User: How can a small helical binder grip a surface that mixes greasy side chains with exposed backbone and charged lysines? The target is an N-acetyltransferase domain-containing protein from Enterobacteriaceae.

Target sequence: MDDLTIEILTDDADYDLQRFDCGEEALNLFLTTHLVRQHRNKILRAYILCRNTPERQVLGYYTLCGSCFERAALPSKSKQKKIPYKNIPSVTLGRLAIDRSLQGQGWGATLVAHAMNVVWSASLAVGIHGLFVEALNEKAHTFYKSLGFIPLVGENENALFFPTKSIELLFTQSD

Starting minibinder: MKFYKKQSDKKLLKYAKYRLKAIKEKAEDEEERENVRKFLFQIFKNPFGLSAEEVKELFKKAEQ

Expert: It has to cover the nonpolar surface while offering partners to the polar groups it takes out of water. Every structure and outcome here is computed rather than measured. Each variant is built on the baseline, the best design so far, and compared with it.

User: Binder K26 rests on target L169, and binder E31 pairs with target K79. Would K26E+E31D bind less well than the baseline?

Expert: No, it is predicted to bind about as well, so the baseline stays. E26 only grazes L169 and D31 loses the salt bridge, suggesting that neither contact contributes much.

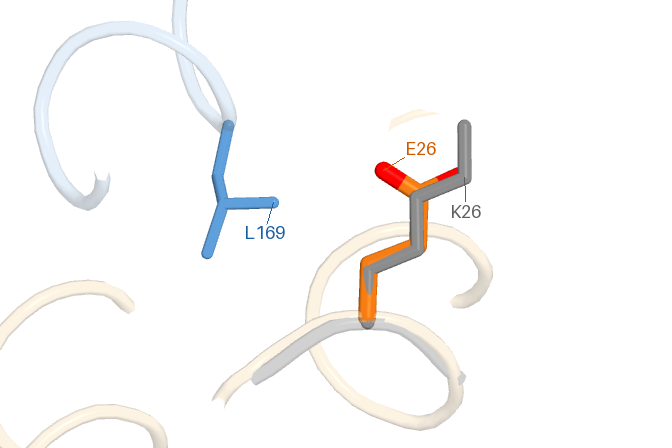
K26E beside target L169, with the old side chain gray, the new one orange and target residues blue. The close-ups each come from a single predicted structure, whose polar contacts are dashed; some don't hold up in repeat predictions, and the text doesn't count them.

User: Binder D29 also pairs with target K79, while binder F39 fills a pocket of target V112, A113, M116, L147, F162 and L170. What's the likely effect of D29E+F39M?

Expert: Likely a large loss in predicted binding. No reliable bound arrangement emerges, so contacts cannot tell us which mutation is responsible.

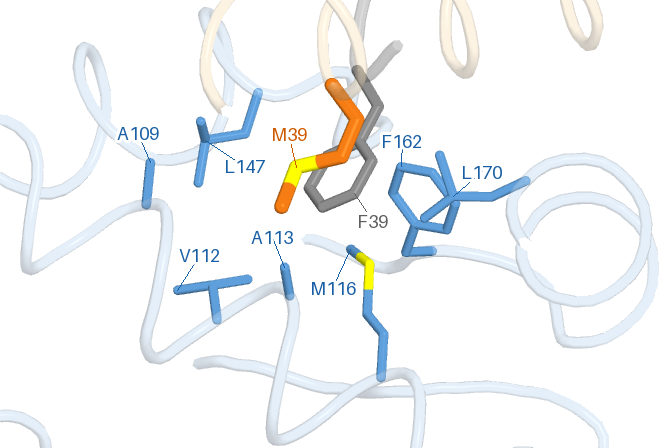
F39M among target V112, A113, M116, L147, F162 and L170.

User: Binder loop residue Y4 touches target I6, and A22 in the binder's first helix grazes target L169. How does Y4F+A22L stack up?

Expert: Ahead on predicted binding, and it becomes the baseline. F4 touches target I6 and T110, and L22 settles on L169, which binder R19 and E32 stop packing against. Better nonpolar coverage may explain the gain, though neither mutation is isolated.

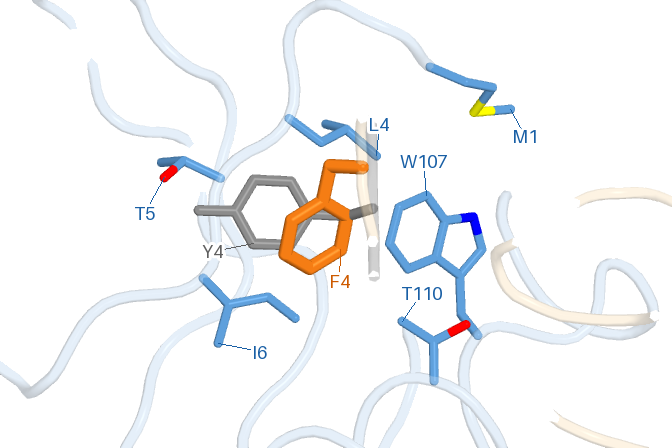
Y4F near target L4, I6, W107 and T110.

User: In the binder's second helix, V36 touches target S166, L169 and L170, beside the pocket holding binder F39. Would V36T+F39M bind less well?

Expert: No, about as well in the prediction, and it isn't kept. T36 retains those neighbors and hydrogen-bonds to S166, while M39 reaches most of the pocket. Flexible methionine seems a workable substitute here, casting suspicion on the earlier D29E.

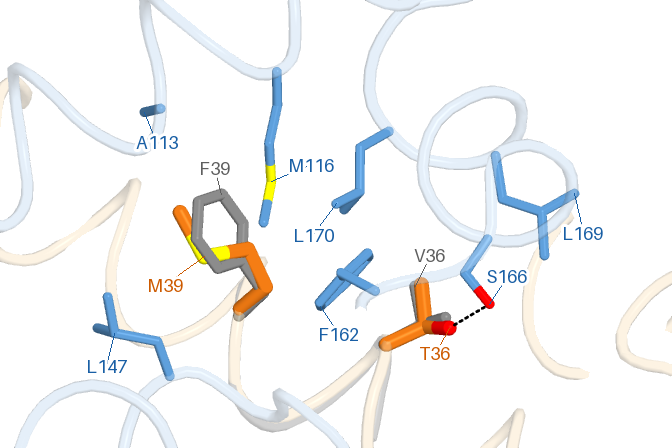
V36T+F39M with target M116, L147, F162, S166 and L170.

User: Binder Y18 lies against target S174. What's the likely effect of changing it along with the pocket residue, in Y18R+F39H?

Expert: Likely a loss in binding, as modelled. R18 hydrogen-bonds to S174. H39 bonds to the target's L147 backbone but lacks phenylalanine's contacts with V112, A113 and F171. A polar ring probably suits this greasy pocket poorly.

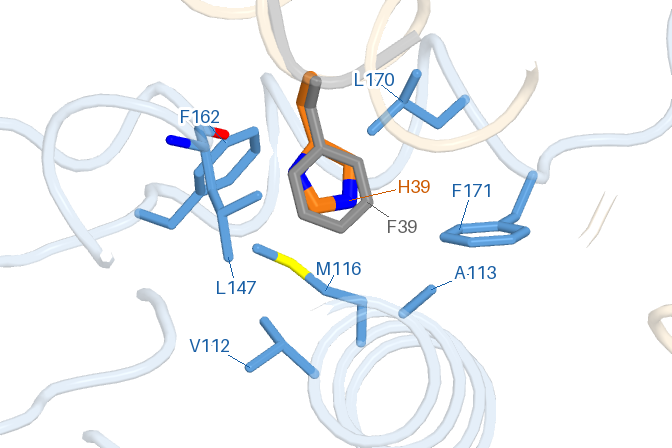
F39H among target V112, A113, M116, L147 and F171.

User: Binder F3 touches target F171, and binder N46 touches target G106. How does F3D+N46L compare with the baseline?

Expert: Behind it on predicted binding. L46 adds target T110, but D3 finds no lasting partner. Trading an aromatic contact for a charge may cost more than leucine returns.

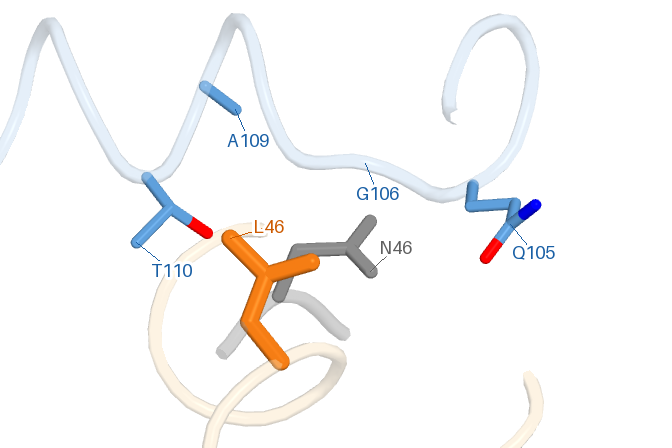
N46L near target G106 and T110.

User: Binder N35 sits against target G148, and binder L40 against target L170. Would N35M+L40M bind less well?

Expert: Yes, less well, as modelled. M35 spreads onto target I150, F162, P163 and S166, while M40 nearly leaves L170. The added contacts may not repay the looser fit there.

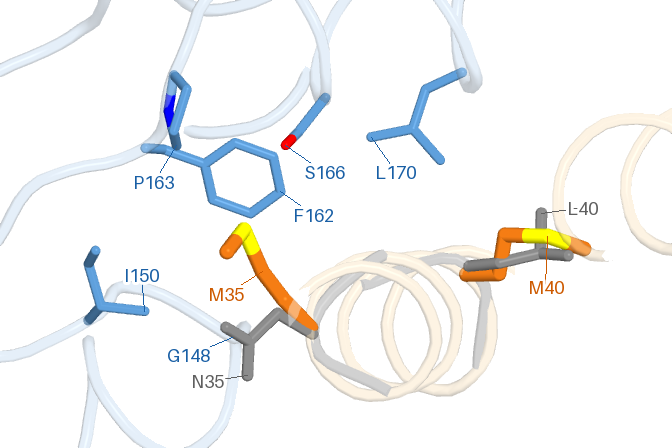
N35M+L40M with target G148, I150, F162 and L170.

User: In the binder's connecting loop, E28 and D29 form salt bridges with target K82 and K79, respectively. What's the likely effect of E28Y+D29S?

Expert: A predicted loss in binding. Y28 meets target K165 and hydrogen-bonds to it, while S29 has no stable contact. Removing both acids opposite the lysines is a plausible cause.

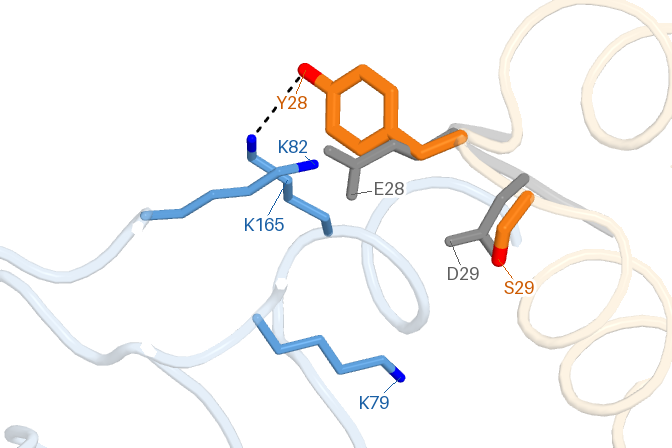
E28Y+D29S with target K79, K82 and K165.

User: Binder R19 hydrogen-bonds to the backbone of target L169, L170 and T172. How does R19K+D29A, which also changes target K79's partner, stack up?

Expert: Far behind in the prediction, with no dependable placement on the target. Lysine cannot reproduce arginine's broad array of hydrogen-bond donors, and alanine has no charge; either could matter.

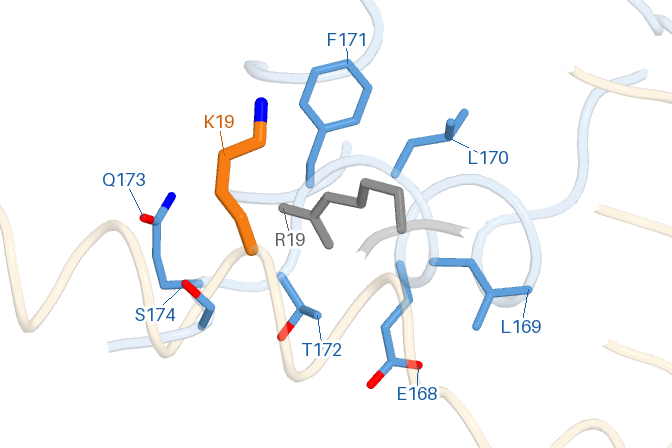
R19K, laid onto the earlier design's pose, near target L169, L170 and T172.

User: Would V36L+F39I bind less well, given that binder V36 covers target S166, L169 and L170 and binder F39 occupies the pocket?

Expert: Yes, it is expected to. L36 adds target F162, but I39 reaches only M116, F162 and L170, and both loop salt bridges disappear. Together, the new shapes may shift how the helix sits.

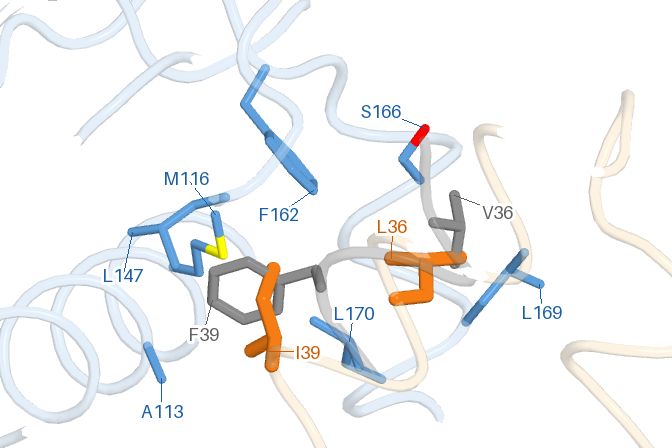
V36L+F39I with target M116, F162, S166, L169 and L170.

User: Binder I43, a turn beyond the pocket residue, only brushes target L170 and F171. What's the likely effect of F39I+I43Q?

Expert: No real change is expected, so the baseline stands. Here I39 also reaches target A113 and L147, and Q43 lies against F171. Isoleucine's fit seems to depend on its neighbors. Binder D29 loses its salt bridge, so that bond isn't always essential.

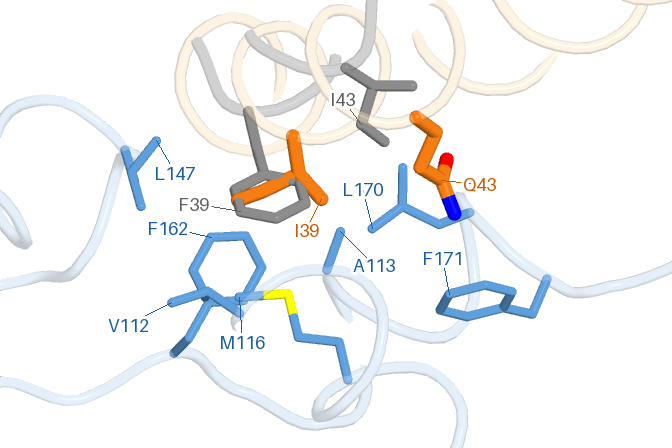
F39I+I43Q with target A113, M116, L147, L170 and F171.

User: Returning to the binder acids paired with target K82 and K79, how does E28Q+D29A compare?

Expert: Far behind on predicted binding. The complex is too uncertain to read contacts from, but neutralizing the loop plausibly weakens its attraction to the lysines.

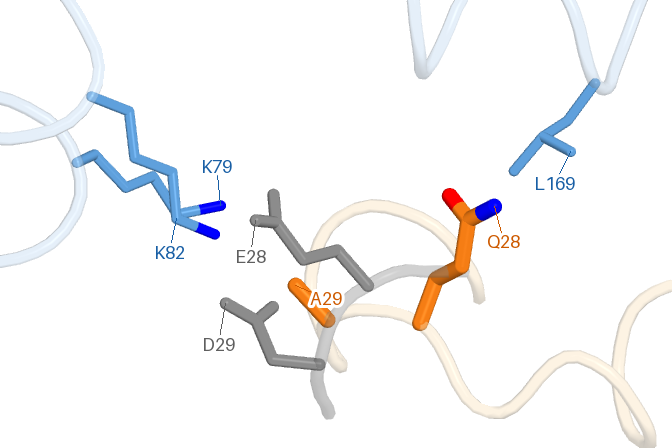
E28Q+D29A, laid onto the earlier design's pose, near target K79 and K82.

User: Binder L22 covers target L169, and binder F39 sits in the pocket. Would L22P+F39L bind less well?

Expert: Yes, far less well, by prediction. P22 touches target S174 instead, and binder R19 loses its bond to the L169 backbone. L39 keeps most pocket contacts, so I suspect proline distorts the first helix.

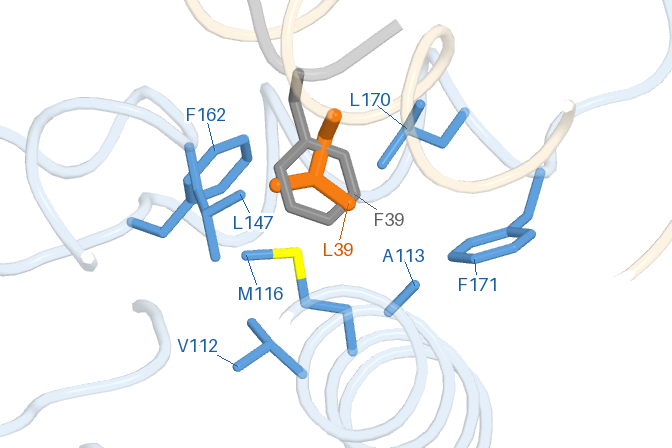
F39L among target A113, M116, L147, F162 and L170.

User: Binder F4 touches target I6 and T110, and binder Y18 touches target S174. What's the likely effect of F4L+Y18N?

Expert: Likely little change in predicted binding, and it isn't adopted. The leucine meets target T5, I6 and W107, and N18 hydrogen-bonds to S174. Neither position appears to require a ring.

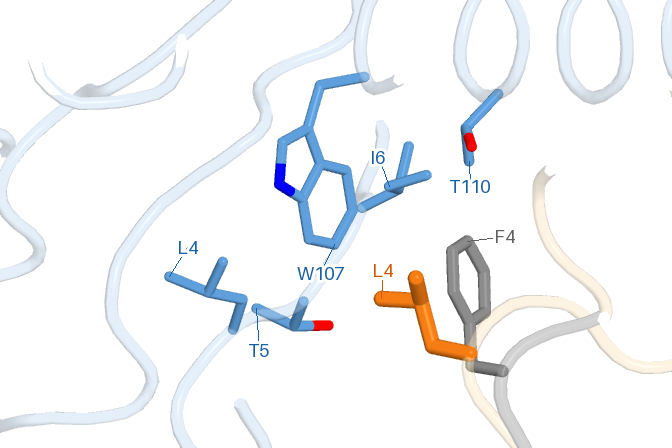
F4L near target T5, I6, W107 and T110.

User: Binder R19 holds the target backbone around L170, while binder E31 now only grazes target K79. How does R19I+E31Y stack up?

Expert: Far behind on computed binding. I19 merely touches L170, Y31 meets target I150, and binder E32 loses its hydrogen bonds to target S166. Isoleucine's side chain cannot donate hydrogen bonds, which probably contributes.

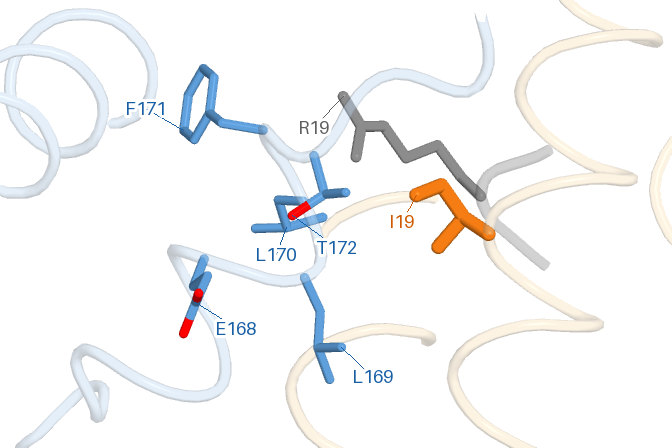
R19I beside target L169, L170, F171 and T172.

User: Binder Y15 hardly reaches target L170, and binder P47 rests on target T110. Would Y15E+P47I bind less well?

Expert: No, it is predicted to bind better, and becomes the baseline. E15 has no persistent contact and I47 still touches T110, while binder F3 and F4 gain target H114 and L4, respectively. Replacing proline may let the binder settle differently, but the contacts don't clearly explain the gain.

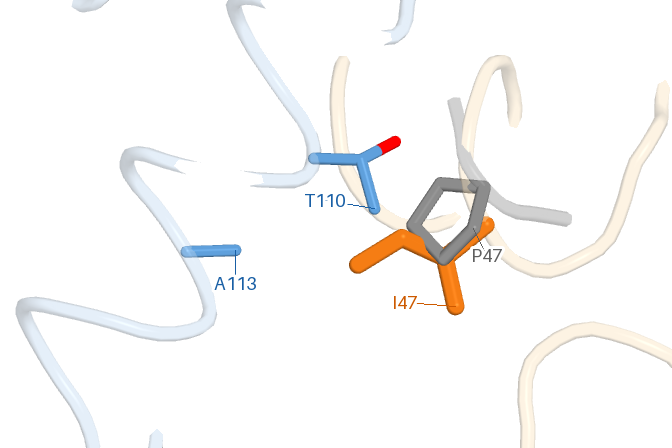
P47I beside target T110 and A113.

User: Binder F3 now leans on target H114, and binder S8 has no regular partner. What's the likely effect of F3L+S8T?

Expert: No real change is predicted, leaving the baseline in place. L3 meets target A113 and F171, and T8 stays unengaged. Another nonpolar side chain apparently serves at position 3.

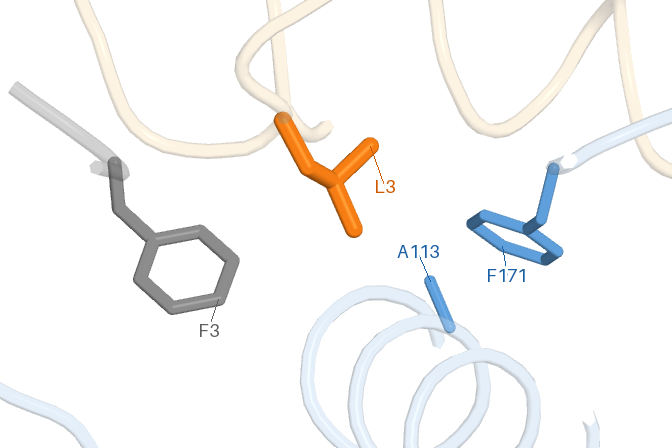
F3L near target A113 and F171, with the old binder laid onto the new pose.

User: Binder E28 pairs with target K82, and binder E32 hydrogen-bonds to target S166's side chain and backbone. How does E28Y+E32H compare?

Expert: Far behind on predicted binding. Y28 lies against target K79, I150 and P163. H32 still bonds to the S166 side chain, but its backbone partner becomes target G148. Two rings replacing two acids probably reseat this region and weaken charge pairing.

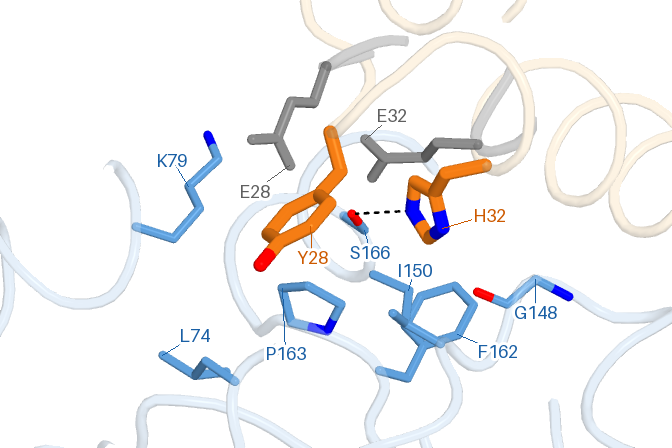
E28Y+E32H near target K79, G148, I150 and S166, with the old binder laid onto the new pose.

User: Which design comes out best overall?

Expert: The one carrying Y4F+Y15E+A22L+P47I. It is predicted to bind far better than the start, with a confidently modelled interface.

Final sequence: MKFFKKQSDKKLLKEAKYRLKLIKEKAEDEEERENVRKFLFQIFKNIFGLSAEEVKELFKKAEQ

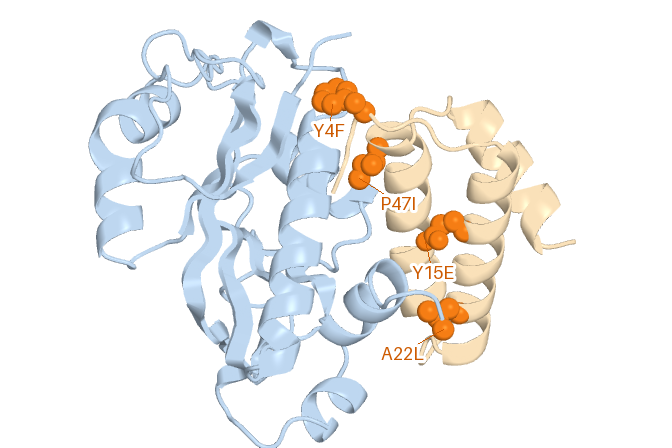
The final complex, with the target pale blue, the binder pale orange and side chains that differ from the start as orange spheres.

User: What does this target want from a binder?

Expert: Mutations come in pairs here, so single-position lessons are inferences. The predictions favor a hydrophobic side chain at binder position 39, in the pocket around target M116, L147, F162 and L170. Phenylalanine fits broadly, and methionine or isoleucine can serve with suitable neighbors. They also favor nonpolar residues at binder positions 3, 4 and 47, leucine at 22 and 40, and compact valine or threonine at 36.

Among polar contacts, they favor binder R19 against the target backbone, binder E32 at target S166, and binder E28 and D29 facing target K82 and K79. They argue against neutralizing that loop, replacing R19, putting histidine in the pocket or an acid at position 3, and placing proline within the first helix.